# Editing a minibinder against rubrerythrin

The target is rubrerythrin from Eubacteriales.

Target sequence: MHLTMNDVLDVAIKSEESSYHFYKDMAVKAQNSETKKVLEKLAQDEKDHLEYLLWLKSGEPINDEVYFDGFEEAGELKPEMTPKEVLTIAIQREDAAAKMYSQMADIFKGQPEKKFIFERMAREEGHHGQAVTQMMDQF

Starting binder: QDGLTYDEAEAIEEQLDIELKENDTIFFDLLKERREARRAGDTDSIPDIEAAIEAARARLRALMKRYDAIVALRRRLRREQQ

Predicted complex (target, then binder):
């Protein structure tokens, strides 16, 4: 089986859509204003990533009202969660995203201009994980 | 690209890597600028920002083509040195 750039982008787009909805939904439900701000920032970063991937595919910018009505994959966040609990889940999601992008970069190891894209995305997700960890250390 | 040495091709590849990173930074900065303009109700700025986003897309495509070509050339020159 041969994976094309579009095949890999479709997987990445779906993953970013899921993460965007997860953080957006959790931000809407959050009762703590500090937690809400962190979740909104994470949702915005995932939305920026999603727009980037669609842009690479020559797609139009997303209309976030058209994507998912609800999702709740696993590990649903509760409105009463502490900022630390929410940030822990966010770190886990960022770590998983970084690993996914590293695997995608490896698919294109012989095409450095494509590999570059996914290596950078892996680094971006890693930097997000580090930033969330630093914020969590203040709680 | 014709008539390049291996070292010259390698230097061009390194410069293209820098330009790719800079172009991606420009793209994400433009997304932020558009978001800020929308929040401020500055609809007059939006068309110029969106045009800049499209220019960054065109630049990325051109850079990726050049990167692929220079990598292929560098690899061919390596083989010819053996």

All structures and binding effects described here are computed predictions, and none has been measured.

## R57A, R61G and D68S

With R57A, R61G and D68S, the binder is far less likely to bind, by the model. Binder R57 originally rests against target W55 and S58, R61 grazes S58, and D68 sits beside the like-charged target E113. The variant has no reliable docked position. Any relief from removing that acid may be outweighed by shortening both arginines, especially as glycine tends to loosen a helix.

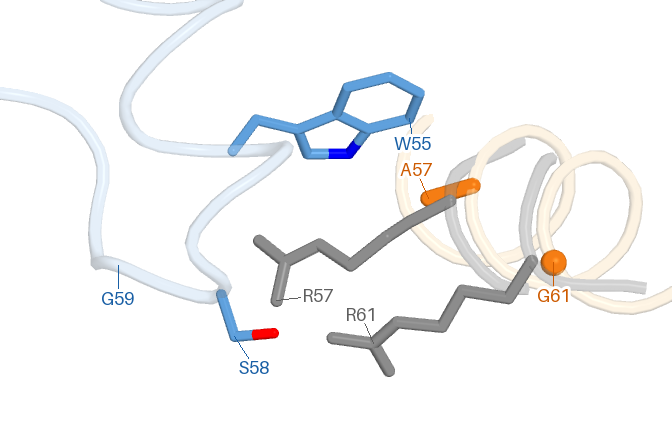
R57A and R61G laid onto the earlier pose near target W55, S58 and G59, with old side chains gray, new ones orange and target residues blue. These views use one predicted model apiece and draw its polar contacts as dashes; the text goes by what most predictions agree on, which may be fewer bonds.

## F27Y and M64W

Predicted affinity decreases sharply with F27Y and M64W. In the starting design, binder F27 lies against target E51, Y52 and W55, while M64 touches E113. Both replacements are larger, and the model can no longer place the binder with confidence, so crowding is a plausible cause.

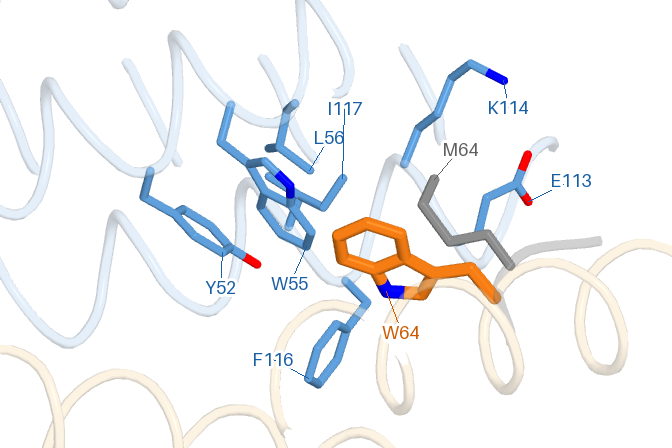
M64W with target residues including Y52, W55, L56 and E113.

## F27L and L31I

The F27L and L31I variant is predicted to bind more tightly and becomes the current lead. Binder L27 keeps only target Y52 from the phenylalanine's partners, and I31 keeps D48 but lets go of E51. On the binder's second helix, however, R57 gains a salt bridge to target E51, and R61 settles against W55 and hydrogen-bonds to its backbone. A smaller residue at 27 may let that helix sit closer, though the two edits cannot be judged separately.

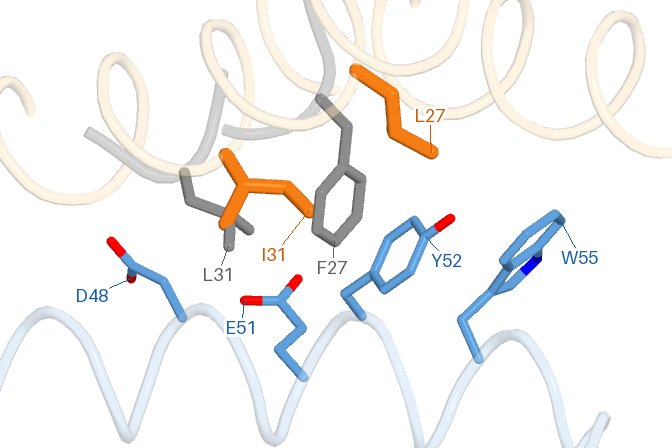
F27L and L31I beside target D48, E51, Y52 and W55.

## K21M and F28M

Adding K21M and F28M makes the modelled interaction much weaker. Binder M21 still touches target F116, as the lysine does. At 28, the lead's phenylalanine reaches target H49, Y52 and R120, whereas methionine here reaches only Y52. Binder L20 also loses target F116. New contacts from binder D24 to target R120 and from L27 to W55 apparently do not compensate.

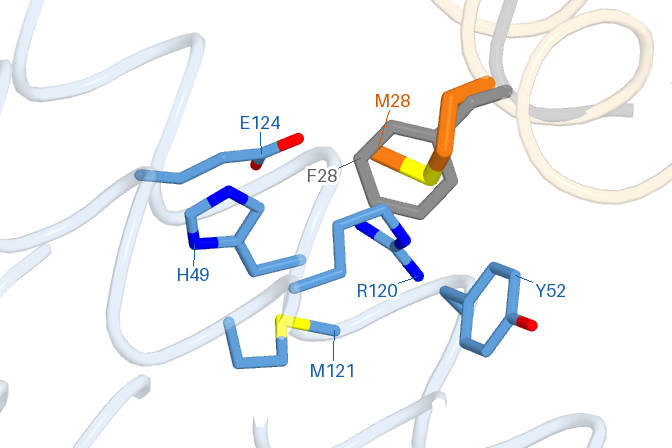
F28M among target H49, Y52, R120, M121 and E124.

## R34N and V71M

R34N with V71M is predicted to destabilize the complex. The lead pairs binder R34 with target E51 in a salt bridge and sets V71 against target P112. Neither replacement keeps a steady contact, and the binder docks differently. Asparagine is short and neutral, so it is probably a poor substitute for an arginine reaching toward an acid.

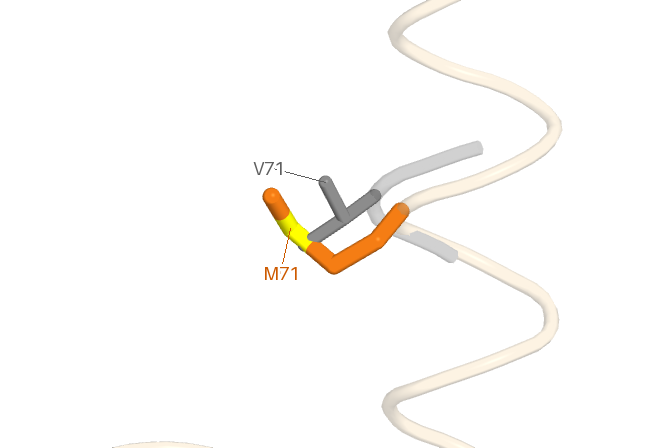
V71M with the old binder laid onto the new pose, and no target residue close enough to draw.

## I31T and R75Y

The binder carrying I31T and R75Y is predicted to bind much more weakly. It adopts a different pose, in which T31 leaves target D48 to touch and hydrogen-bond with W55. Binder R75 loses its hydrogen bond to the backbone of target G110, and the tyrosine only brushes R123. A new hydrogen bond need not be a gain when it comes at the cost of the existing arrangement.

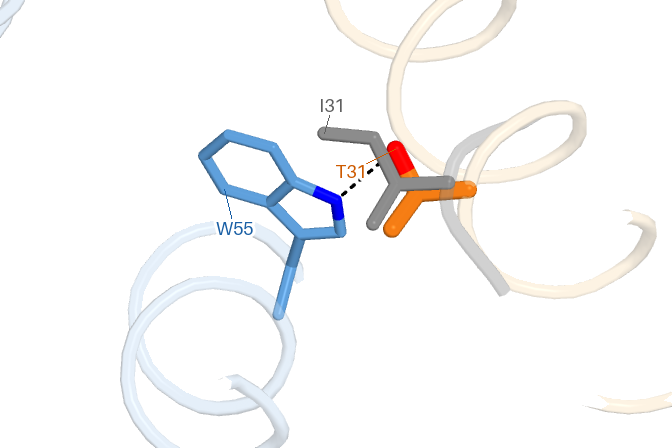
I31T near target W55, with the old binder laid onto the new pose.

## F28Y, R57S and D68R

Predicted affinity drops steeply with F28Y, R57S and D68R, and no dependable pose emerges. An arginine at binder 68 could in principle pair with target E113. But serine at 57 is probably too short to reach target E51 and W55 as R57 does, and tyrosine at 28 adds a hydroxyl that may not fit among target H49, Y52 and R120.

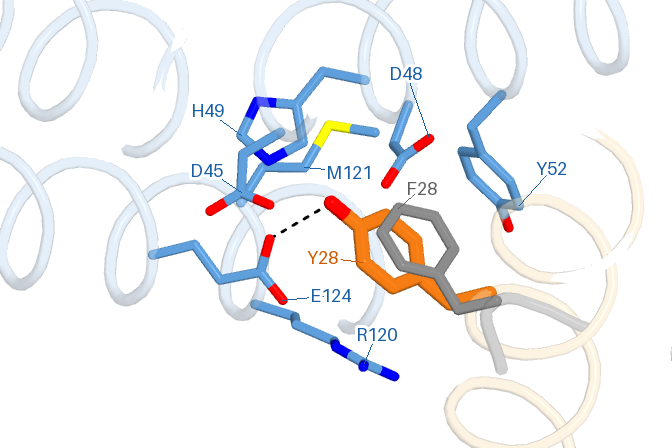
F28Y with surrounding target residues, including H49, Y52, R120 and E124.

## R35N, Y67K and V71G

R35N, Y67K and V71G leave the binder less likely to bind, by the model. At binder 35, a salt bridge to target D48 becomes a hydrogen bond, and the contact with Q44 goes. K67 gains a salt bridge to target E113, but neither it nor G71 touches P112 as the old residues do. Binder L20 and M64 also lose target F116 and E113, respectively. The new charge pair seems insufficient to pay for these losses.

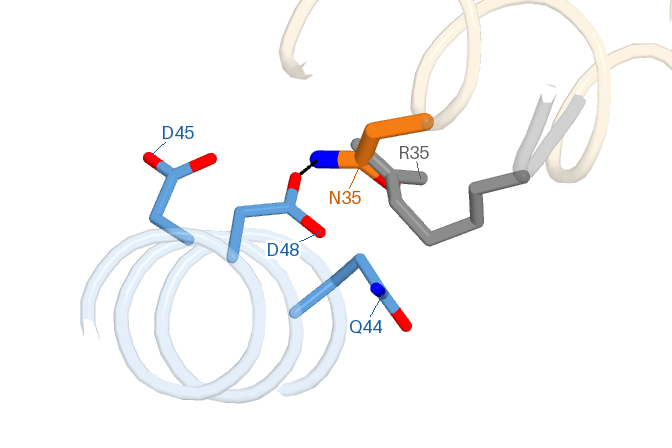
R35N beside target Q44, D45 and D48.

## D24S, F28M and R57K

The modelled interaction gets stronger with D24S, F28M and R57K, and this variant becomes the current lead. Binder D24 gives up a hydrogen bond to target Y52 and a salt bridge to R120, with the serine touching E113 instead. K57 keeps target W55 but drops the bridge to E51.

In exchange, binder M28 holds target H49, Y52 and R120 and also reaches the hydrophobic I117. Binder D17 and L20 meet target P112, L27 meets W55, and D68 no longer sits close to the like-charged E113. F28M fares badly alongside K21M, so its value may depend on its neighbors: the small serine, a helical turn away, might allow a closer fit.

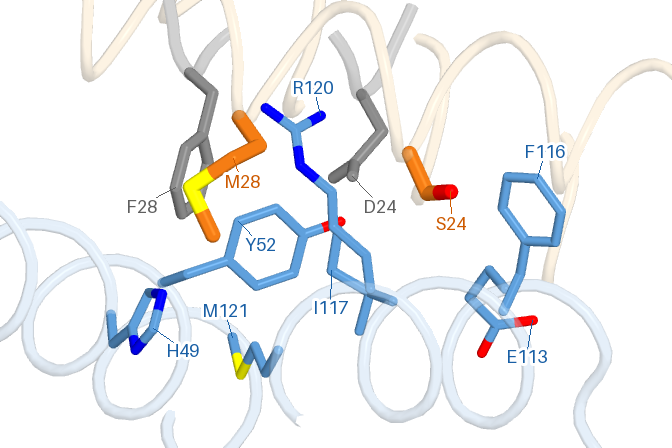
F28M and D24S near target H49, Y52, E113, I117 and R120.

## L20F, S24D and I31V

Predicted affinity decreases with L20F, S24D and I31V. Binder F20 trades target P112 for F116 and I117, and D24 recovers its bonds to target Y52 and R120. V31 retains only target D48, where the lead's isoleucine also touches E51 and Y52. The pose shifts, parting binder L27 from target W55 and M28 from H49. This suggests that the close fit of those side chains matters more than the aspartate's polar bonds.

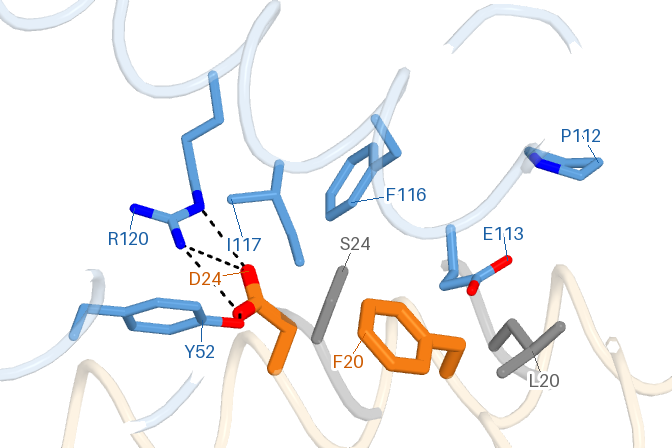
L20F and S24D near target Y52, P112, E113, F116, I117 and R120.

## K21V, K32H and R35L

Combining K21V, K32H and R35L is predicted to destabilize the complex severely, and the model finds no convincing pose. In the lead, binder K21 leans on target F116, K32 forms salt bridges with target D45, D48 and E124, and R35 also bridges to D48. Leucine is uncharged and histidine mostly so at neutral pH, which probably leaves this acidic patch without suitable partners.

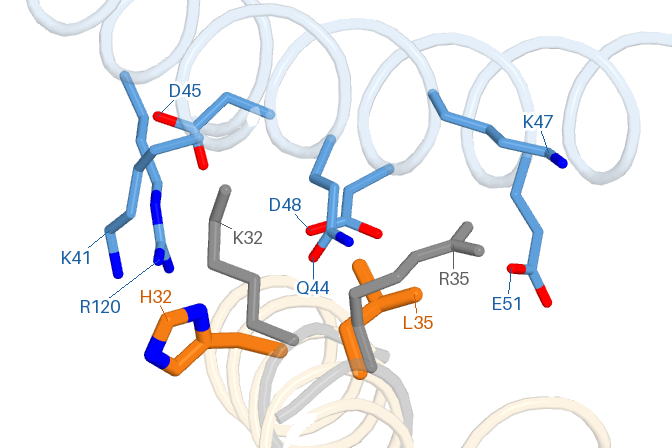
R35L and K32H laid onto the earlier pose, near target residues including Q44, D45, K47 and D48.

## K21D and L60M

The K21D and L60M variant is predicted to bind far more weakly. Binder D21 still touches target F116, and M60 keeps W55 while adding E113. Elsewhere, binder D17 loses target P112, and L20 and S24 lose E113, although L20 gains F116. These exchanges do not clearly explain so large a drop. Reversing a charge near the acidic target E113 may contribute.

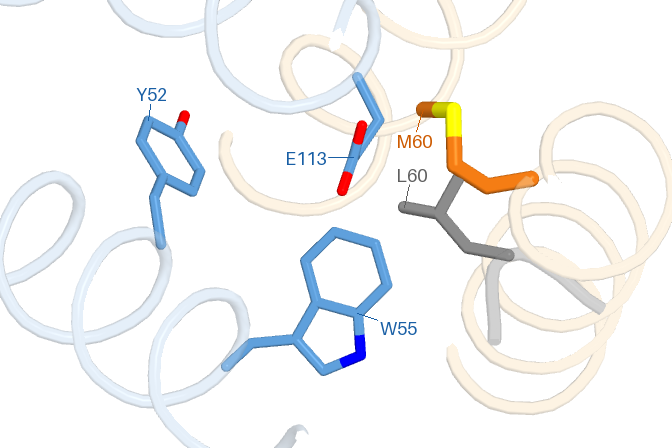
L60M beside target Y52, W55 and E113.

## R34P, E36F and R61F

With R34P, E36F and R61F, the modelled interaction weakens greatly. The salt bridges from binder R34 to target E51 and from E36 to K41 both disappear. Phenylalanine cannot make R61's side-chain hydrogen bonds to target S58 and the W55 backbone, and it ends up against P112 as the pose shifts. Proline may also distort the binder's first helix.

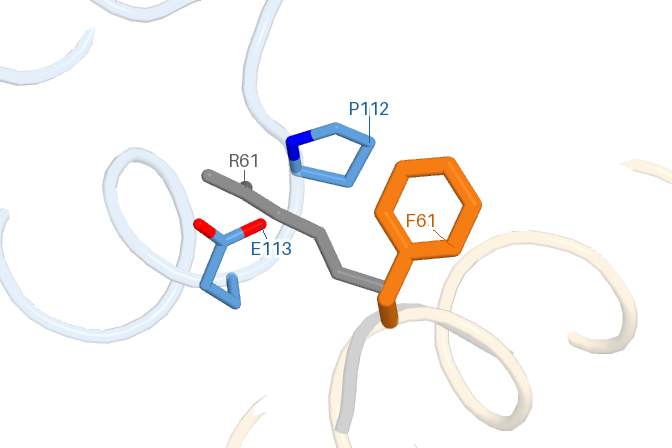
R61F near target P112 and E113, with the old binder laid onto the new pose.

## I31M, R35N and Y67S

The binder is less likely to bind, by the model, after I31M, R35N and Y67S. Binder M31 touches target Y52 but gives up D48 and E51. N35 stays by target Q44 and again offers D48 a hydrogen bond in place of a salt bridge, while S67 loses P112. Each edit thins the interface, so the cost may well be shared.

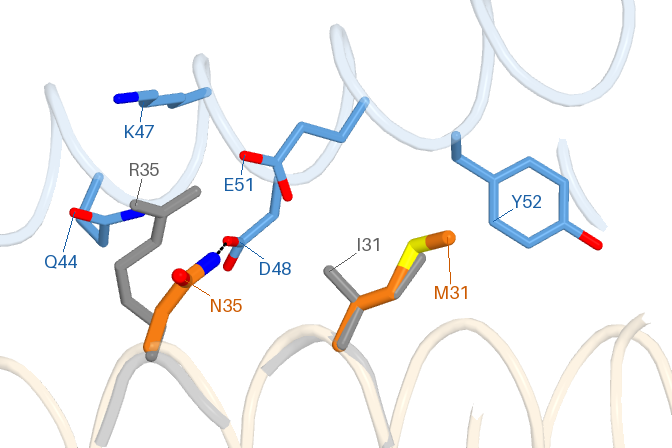
R35N and I31M beside target Q44, K47, D48, E51 and Y52.

## E36N and K57E

E36N and K57E bring a large decrease in predicted affinity. Binder N36 loses the salt bridge to target K41, and the binder docks in another way. E57 leaves target W55 for F116 and E113, where it hydrogen-bonds to the backbone but faces a like charge. An acid at 57 may be unwelcome in the lead's pose too, since target E51 is nearby.

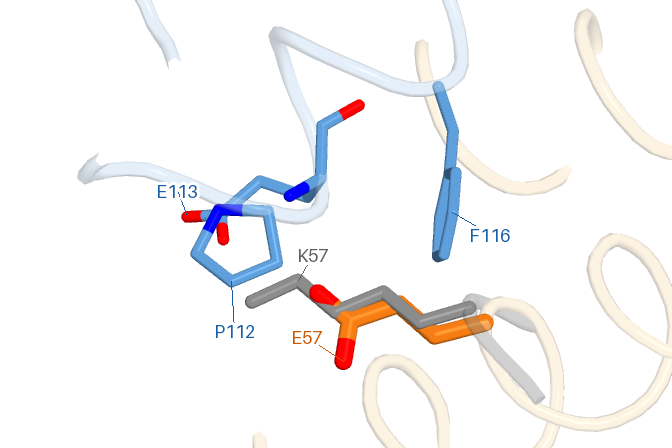
K57E near target P112, E113 and F116, with the old binder laid onto the new pose.

## K21R, L27I and K32N

A variant with K21R, L27I and K32N is predicted to bind much more weakly and has no trustworthy pose. Arginine keeps the charge at binder 21, and isoleucine keeps the size at 27, though its branching may fit target Y52 and W55 differently. K32N is the likeliest cause, because it removes the charge that pairs with target D45, D48 and E124.

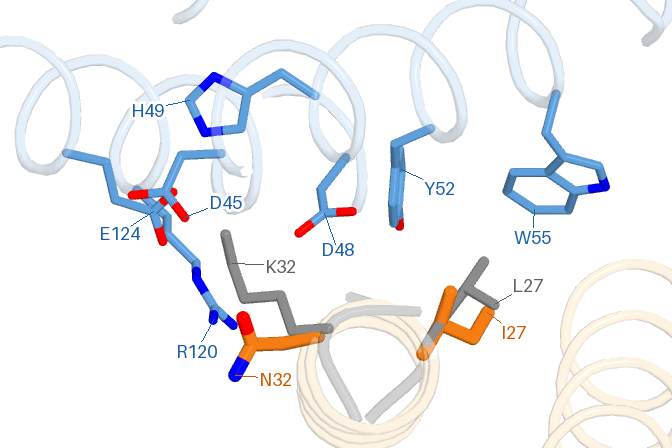
K32N and L27I laid onto the earlier pose, near target D45, D48, Y52, W55 and E124.

## L27F, M28L and K57T

L27F, M28L and K57T are together predicted to destabilize the complex greatly. The binder takes a different pose, with F27 and T57 leaving target W55 for the area around F116. Binder L28 touches target Y52 and W55 but loses methionine's contacts with H49, I117 and R120. The bulkier ring and the shorter, branched leucine may no longer suit the lead's fit around Y52.

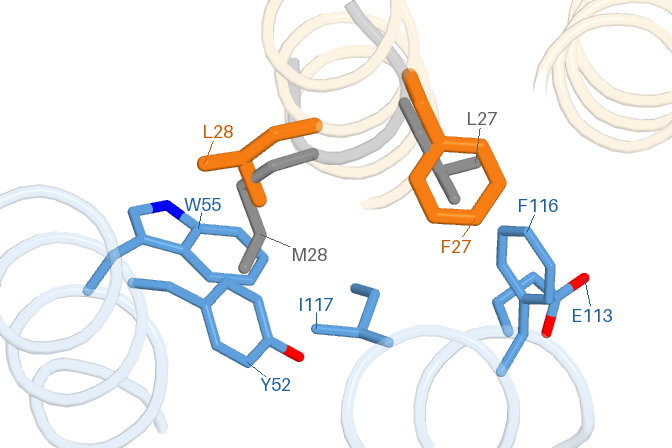
M28L and L27F near target Y52, W55, E113, F116 and I117, with the old binder laid onto the new pose.

## M28R and R34P

M28R with R34P makes the binder much less likely to bind, by the model, which cannot settle on a pose. Arginine at binder 28 would bring a positive charge next to target R120 and the hydrophobic I117. Proline at 34 removes the partner of target E51 and lacks the backbone hydrogen a helix needs. Either could account for the result.

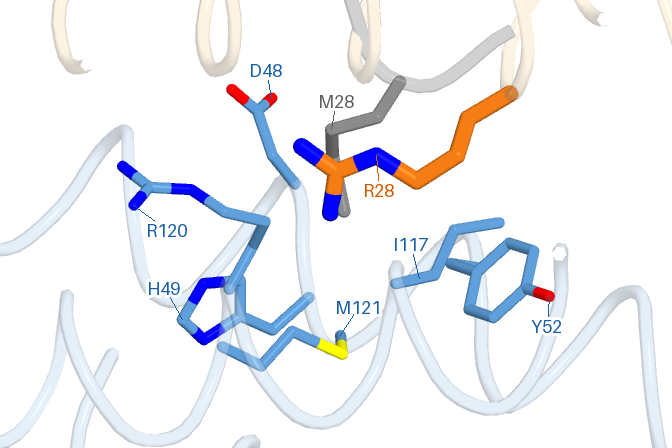
M28R among target D48, H49, Y52, I117, R120 and M121.

## L60I and R61Q

The modelled interaction gets far weaker with L60I and R61Q. Binder I60 keeps target W55 and adds E113, but Q61 only skims W55, without the arginine's hydrogen bonds to that backbone and to S58. Binder L20 and S24 also lose target E113. Glutamine may simply be too short to secure this edge of the interface.

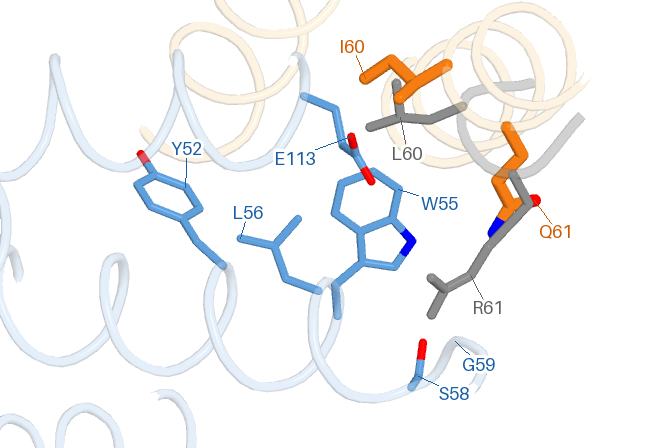
L60I and R61Q beside target Y52, W55, L56, S58, G59 and E113.

## What this target wants from a binder

The best design carries D24S, F27L, F28M, L31I and R57K. It is predicted to bind far more tightly than the starting binder, with a confidently modelled interface.

Final binder: QDGLTYDEAEAIEEQLDIELKENSTILMDLIKERREARRAGDTDSIPDIEAAIEAAKARLRALMKRYDAIVALRRRLRREQQ

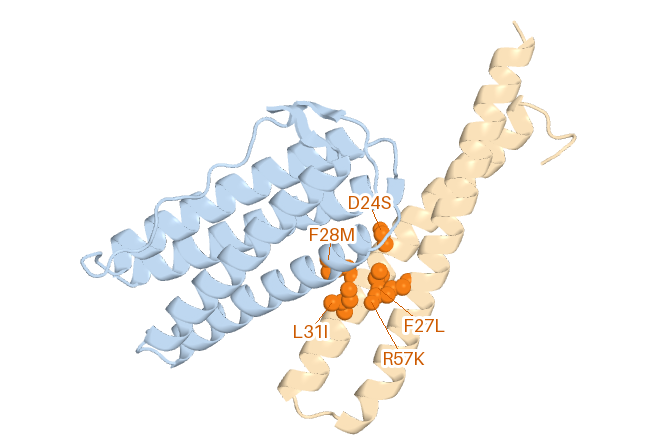
The whole final complex, with the target pale blue, the binder pale orange and side chains that differ from the start as orange spheres.

Every variant changes several residues, so preferences at single positions are inferences. The predictions favor medium-sized hydrophobic side chains around target Y52: binder L27 toward W55, M28 reaching H49, I117 and R120, and I31 beside D48 and E51. They do best alongside a small serine at binder 24.

Next to this core, the predictions favor long, charged side chains. Binder K32, R34 and R35 pair with target D45, D48, E51 and E124, while binder D29 and E36 pair with target R120 and K41. On the second helix, K57, L60, R61 and M64 gather around target W55, with R61 supplying hydrogen bonds. Binder L20 and Y67 cover target P112, and K21 lies against F116.

The predictions disfavor variants that strip the positive charge from binder 32, 34, 35, 57 or 61, put an aromatic ring at 27 or a charge at 28, replace K21, or introduce proline or glycine into the helices. A new salt bridge or hydrogen bond is not expected to help if it disturbs the fit around target Y52 and W55.